The target is a PilT protein domain protein from Acidobacteriota.

Target sequence: MSRIFWDTNVFIYLFENHAIHQKEAMALRTKMLVRGDELITSWVTVGEIQVQSPRRASIGNYSKYRDVIVQTARVLAFEEVASDRYREVRQLTSVRGPDAMQLACAAAAGVEIFVTNDKKLHGLQVPGIHFIASIASAEHLL

Starting nanobody, numbered sequentially along the chain: DVQLVESGGGLVQPGGSLRLSCAASESNVDTRIYAWYRQGPGEQRELVAVIFLGGGTNYADSVKGRFTISRDNAKNMVYLLMSNLRPEDTAVYYCNRENRGPWGQGTQVTVSS

A model of the two together, with the target as the first chain:
Amino acid sequence: MSRIFWDTNVFIYLFENHAIHQKEAMALRTKMLVRGDELITSWVTVGEIQVQSPRRASIGNYSKYRDVIVQTARVLAFEEVASDRYREVRQLTSVRGPDAMQLACAAAAGVEIFVTNDKKLHGLQVPGIHFIASIASAEHLL
Amino acid sequence: DVQLVESGGGLVQPGGSLRLSCAASESNVDTRIYAWYRQGPGEQRELVAVIFLGGGTNYADSVKGRFTISRDNAKNMVYLLMSNLRPEDTAVYYCNRENRGPWGQGTQVTVSS
């Protein structure tokens, strides 16, 4: 049983039709359910969903995605420990903005895998995160 | 917060079929992820099937090809259609939102000749 952090786009792939990545997200979630792994994310995810598409920002769609995320995952707040980890992320990497906050929250919680298809993040070493991996790689690692 | 009530279990012969129902106290079941689990005597509860927000489904290997999860948003129902039942399918069956809430009483399925 592991703690697995999903970034925003992994949830979007799970929720929305994408020829390849939706199947990958479904497979990863199914394996996590079989294993009893804990799905973790942050309130940055909830905020980002509405920003990435005006269509998602409509009141009906926002409430739907927020409700599913809160039901599916433990949603972390950006608190004191995460703020210390944010400083480390900004010192150790060139990552900025929402990605740095996501990494900070994951590191503060101590996670086995941070799941993202953002290739810029895959090479990073962040204390508190064992692996940063694509959706497909994360499913293989489990 | 949400209540899920399972029904439709019973005694069936090997090779038979049953449809299990899960009545949700909330509306819009197509906006949630639902799963069926089962627990045999002295066993751990195991995932059987999952239905995702967009309607995609996945199944445990032991039931793939024999069981079908579905939902009816108008009726606030989630279903598990079980076909070609085997004695090893004997268990209490539960529906849940991804193992993240209180469990209902479940519905007993017994496959016996």

All structures and effects described here come from comparing computed predictions, and none is measured.

With p.Arg32Tyr, p.Val50Ala, p.Gly56Gln and p.Arg97Thr together in the first round, the binder likely ranks far below the starting design. Position 32 in CDR1 trades its salt bridge to target Asp67 for contacts with Leu14, Phe15 and Val68. Binder Gln56 reaches target Met26, but Ala50 and Thr97 make no steady contact. The pose shifts, and binder Glu98 loses its hydrogen bond to target Thr72. No single substitution can be blamed, and the starting design remains the template, the best design so far.

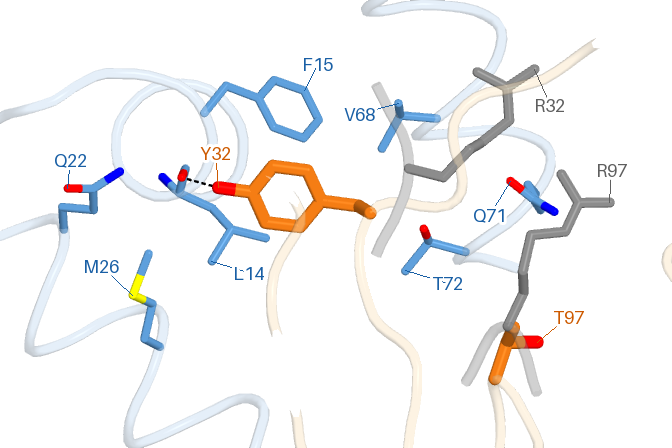
Substitutions p.Arg32Tyr and p.Arg97Thr with target residues including Leu14, Phe15, Val68 and Gln71, with old side chains in gray, new ones in orange and the target in blue. Here and below, any dashes link polar atoms that lie close in one sampled model; the discussion ignores those that don't recur across predictions.

Here p.Thr31Asn is examined. Predicted binding is enhanced by it. Both small polar side chains rest against target Lys64, so the contacts do not explain the gain. This design becomes the template.

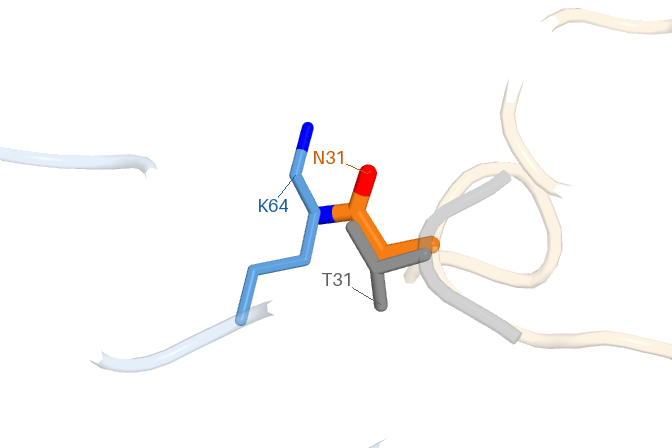
Substitution p.Thr31Asn with target Lys64.

For p.Arg32Tyr alone, the prediction is improved binding relative to the template. In this background, Arg32 only grazes target Asp67 and Gln71, whereas tyrosine lies against both. The ring may offer a firmer surface than a flexible arginine no longer held in a salt bridge, although binder Ile33 and Leu53 lose some packing. Tyr32 is carried forward, and its effect here suggests that it does not by itself account for the first round.

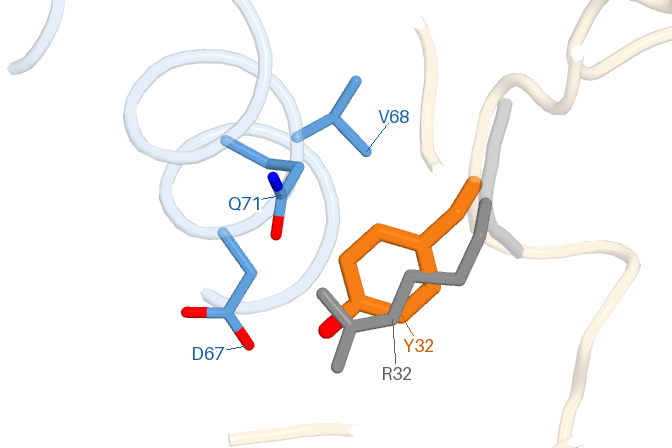
Substitution p.Arg32Tyr with target Asp67, Val68 and Gln71.

In CDR3, p.Asn99Pro is predicted to weaken binding. Proline keeps the contact with target Leu33, and binder Arg97 gains a hydrogen bond to target Gln71, so the contacts do not account for the decline. Asn99 stays.

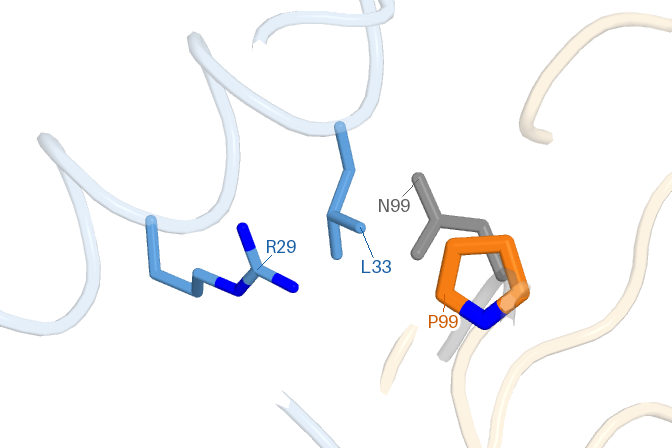
Substitution p.Asn99Pro with target Arg29 and Leu33.

With p.Phe52Trp in CDR2, the binder likely ranks below the template. Either ring sits against target Leu14, Met26 and Arg29, but with tryptophan, binder Asn58 loses its hydrogen bond to target Thr30 and binder Asn99 leaves target Leu33. The larger ring may fit this patch less well and displace its neighbors. Phe52 is retained.

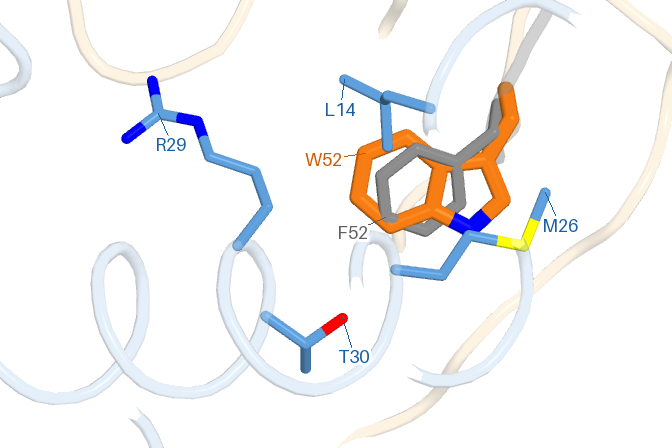
Substitution p.Phe52Trp with target Leu14, Met26, Arg29 and Thr30.

Here p.Leu53Met is examined. Predicted binding is diminished by it. Methionine preserves leucine's contacts with target Phe15 and Val68 and adds Leu14. The extra reach does not pay, perhaps because a branched, less flexible side chain suits this hydrophobic surface better. Leu53 stays.

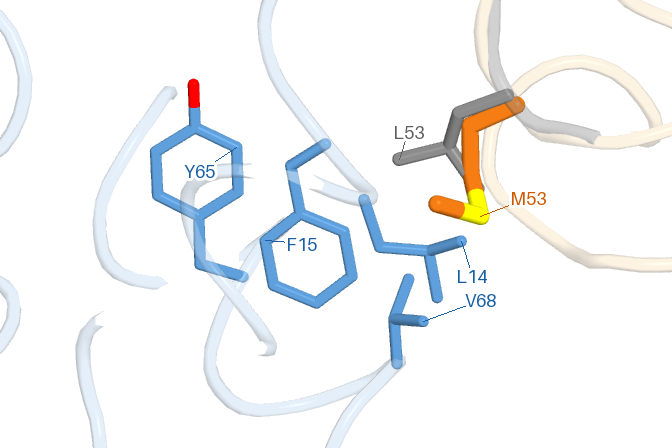
Substitution p.Leu53Met with target Leu14, Phe15, Tyr65 and Val68.

For p.Gly56Thr, predicted binding is essentially unchanged. Threonine turns a glancing contact between CDR2 and target Met26 into real packing, which apparently adds little. The template keeps Gly56.

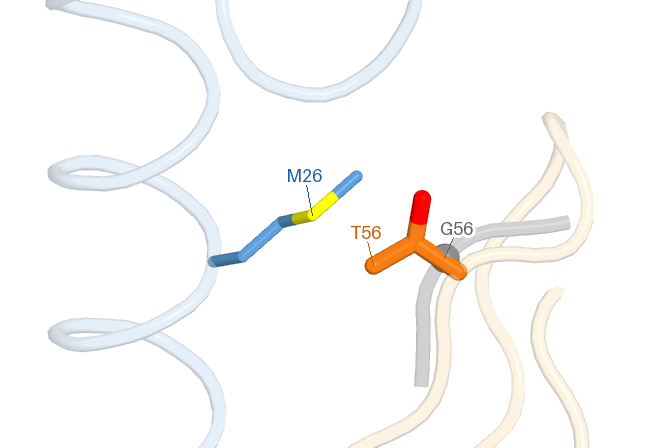
Substitution p.Gly56Thr with target Met26.

Together, p.Asn31Ser, p.Asn58Gly, p.Asn99Thr and p.Gly101Ala are predicted to have little effect on binding. Ser31 still meets target Lys64, Gly58 gives up the hydrogen bond to target Thr30, and Thr99 and Ala101 have no steady partner. New packing, including binder Ile33 against target Val68 and binder Val50 against target Thr30, may offset the losses. None of these substitutions is adopted.

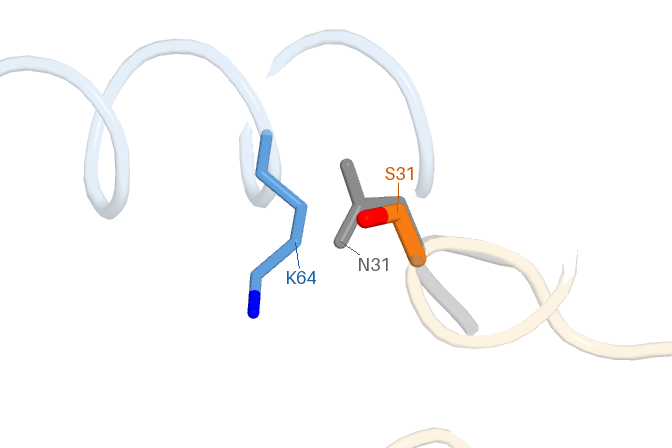
Substitution p.Asn31Ser with target Lys64.

With p.Asn31Ala, p.Gly54Leu, p.Gly55Asp and p.Asn99Arg, the binder likely ranks below the template. Ala31 loses contact with target Lys64. Leu54 brings a nonpolar side chain against the polar target loop residues Glu16 and Asn17, while Asp55 adds a charge with no partner. Arg99 donates a hydrogen bond to the backbone of target Leu33 and meets Gly36. The individual effects cannot be separated, and the template stands.

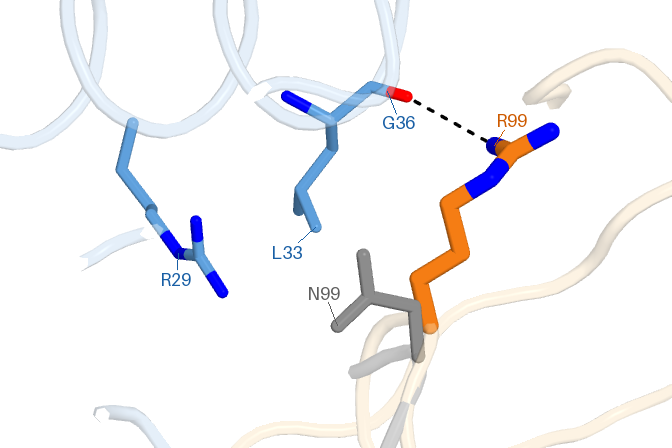
Substitution p.Asn99Arg with target Arg29, Leu33 and Gly36.

Here p.Arg100Gly is examined. Predicted binding is diminished by it. Arg100 forms hydrogen bonds to the backbone of target Gln71 and Ala73 and lies along Thr72 and Ala73, whereas glycine makes no steady contact. CDR3 probably loses an anchor at the end of this target helix, where backbone carbonyls are available to hydrogen bond donors. Arg100 is retained.

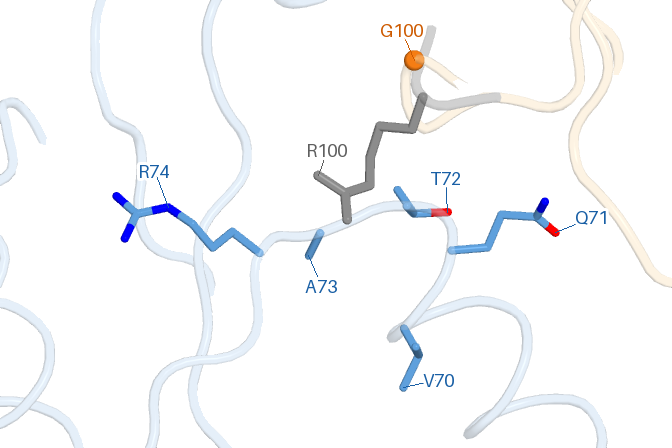
Substitution p.Arg100Gly with target Val70, Gln71, Thr72, Ala73 and Arg74.

For p.Asn58Tyr, the prediction is greatly weakened binding. Tyrosine rests on target Thr30 and Val34 but forfeits the hydrogen bond to Thr30, and binder Asn99 loses target Leu33. Glycine also lacks that bond and is tolerated in an earlier combination, so the ring's bulk against the helix is the more plausible cause. The template keeps Asn58.

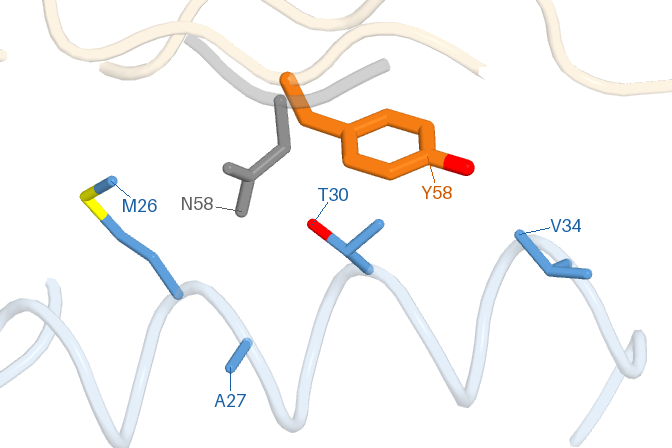
Substitution p.Asn58Tyr with target Met26, Ala27, Thr30 and Val34.

The substitution p.Asn99His is predicted to weaken binding. Histidine leaves target Leu33 and only brushes Gly36, while binder Tyr32 loses its contact with target Gln71. These uncompensated losses may explain the result. Asn99 stays.

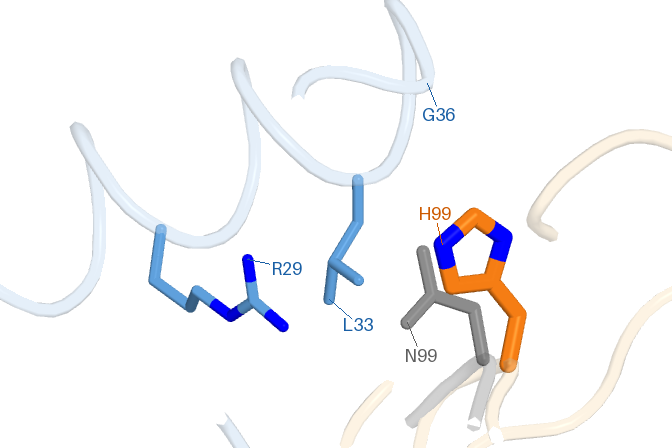
Substitution p.Asn99His with target Arg29, Leu33 and Gly36.

With p.Val50Ile, the binder likely ranks alongside the template. Both CDR2 side chains make only marginal contact with target Thr30 and Leu33. Packing against Leu33 passes from binder Leu47 to binder Glu98, seemingly an even exchange. Val50 is retained.

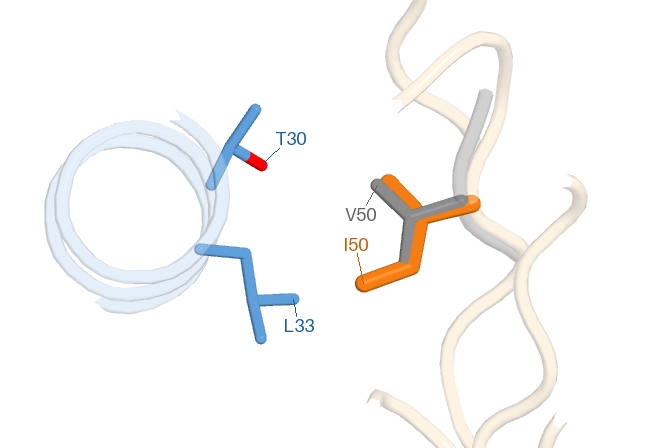
Substitution p.Val50Ile with target Thr30 and Leu33.

Here p.Gly54Gln, p.Asn58Gly, p.Glu98Gly and p.Asn99Pro are examined together. Predicted binding is enhanced by them. Gln54 gains a hydrogen bond to the backbone of target Phe15, while Gly58 relinquishes the one to target Thr30. Gly98 gives up the salt bridge to target Arg29 and the hydrogen bond to Thr72, and Pro99 now sits against Thr72 instead of Leu33. Elsewhere, binder Ile33 and Leu53 engage target Val68 and Tyr65, respectively, and binder Arg97 forms a hydrogen bond to target Gln71, although Arg100 loses some contacts.

Proline alone is unfavorable at position 99, so its effect appears to depend on context, and a flexible glycine before it may let CDR3 settle differently. No single substitution can take the credit, and all four enter the template.

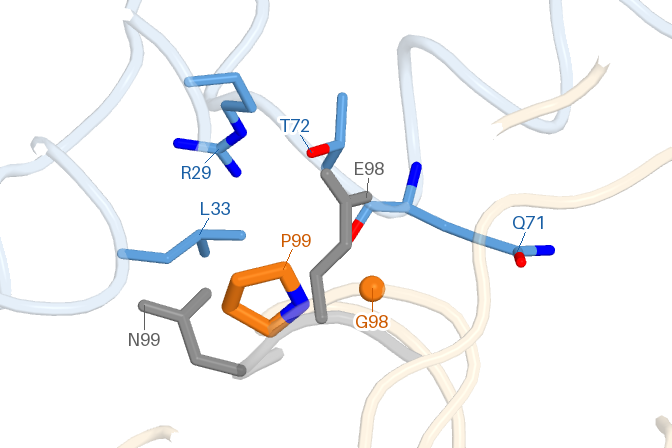
Substitutions p.Glu98Gly and p.Asn99Pro with target Arg29, Leu33, Gln71 and Thr72.

For p.Tyr59His, predicted binding is about the same as the template's. Either ring barely reaches target Thr30, consistent with a peripheral position, and a new contact between binder Gln54 and target Asn17 brings no evident benefit. Tyr59 stays.

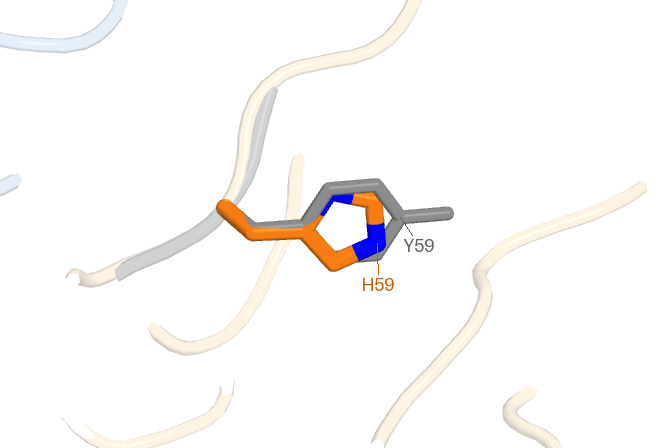
Substitution p.Tyr59His, with no target residue near enough to be drawn.

Together, p.Asn31Asp, p.Ile33Val, p.Phe52Ile and p.Gly98Pro are predicted to weaken binding greatly. Asp31 forms a salt bridge with target Lys64, Val33 moves from target Val68 to Gln71 and Thr72, and Pro98 meets target Leu33 and Gln71. However, Ile52 no longer reaches target Arg29, and the hydrogen bonds from binder Gln54 to target Phe15 and from binder Arg97 to target Gln71 disappear. The losses may outweigh the new contacts, although no substitution is isolated. The template stands.

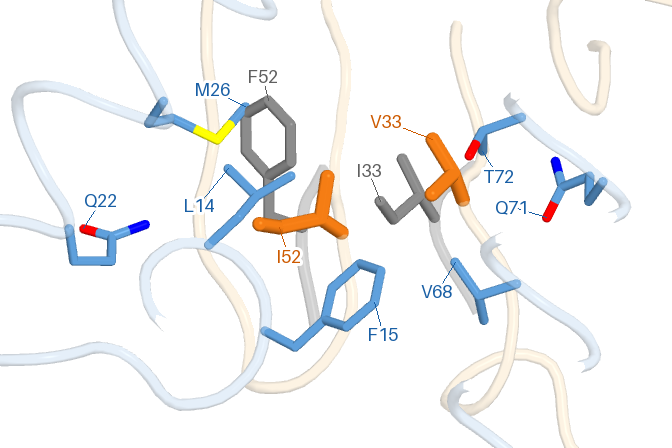
Substitutions p.Phe52Ile and p.Ile33Val with target residues including Leu14, Met26, Val68, Gln71 and Thr72.

The best design overall carries p.Thr31Asn, p.Arg32Tyr, p.Gly54Gln, p.Asn58Gly, p.Glu98Gly and p.Asn99Pro. It is predicted to bind far better than the starting design, and its interface is modelled with confidence.

Final sequence: DVQLVESGGGLVQPGGSLRLSCAASESNVDNYIYAWYRQGPGEQRELVAVIFLQGGTGYADSVKGRFTISRDNAKNMVYLLMSNLRPEDTAVYYCNRGPRGPWGQGTQVTVSS

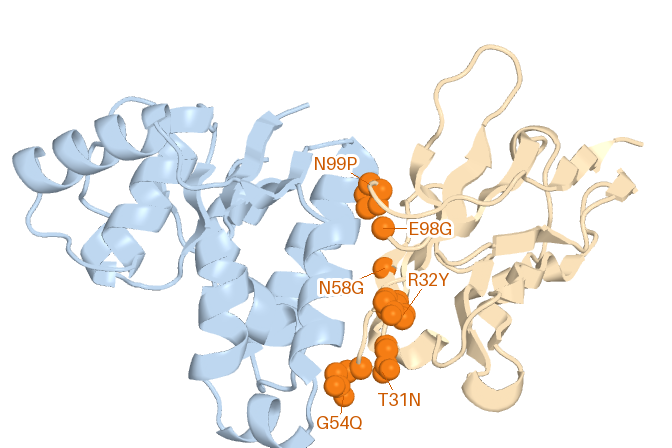
The whole final complex, with the target in pale blue, the binder in pale orange and side chains that differ from the start as orange spheres.

For this target, the predictions favor a closely fitted hydrophobic center in the binder: Phe52 against target Leu14, Met26 and Arg29, and Leu53 against target Phe15, Tyr65 and Val68. Binder Ile33 also covers Val68, while framework Leu47 and CDR2 Val50 cover target Leu33. Around this center, they favor polar side chains, with binder Asn31 at target Lys64, Arg97 at target Gln71 and especially Arg100 along target Gln71 to Arg74. Tyrosine is preferred to arginine at binder position 32, although it is not among the final model's main contacts. Gln54, Gly58, Gly98 and Pro99 are supported only as a set.

The predictions disfavor a larger ring at binder position 52, methionine at 53, a bulky aromatic at 58, loss of the arginine at 100, and histidine or proline introduced alone at 99. The changes tried singly at 50, 56 and 59 matter little. Neither starting salt bridge survives in the best design, which suggests that fit and backbone hydrogen bonds count for more here than charge pairing.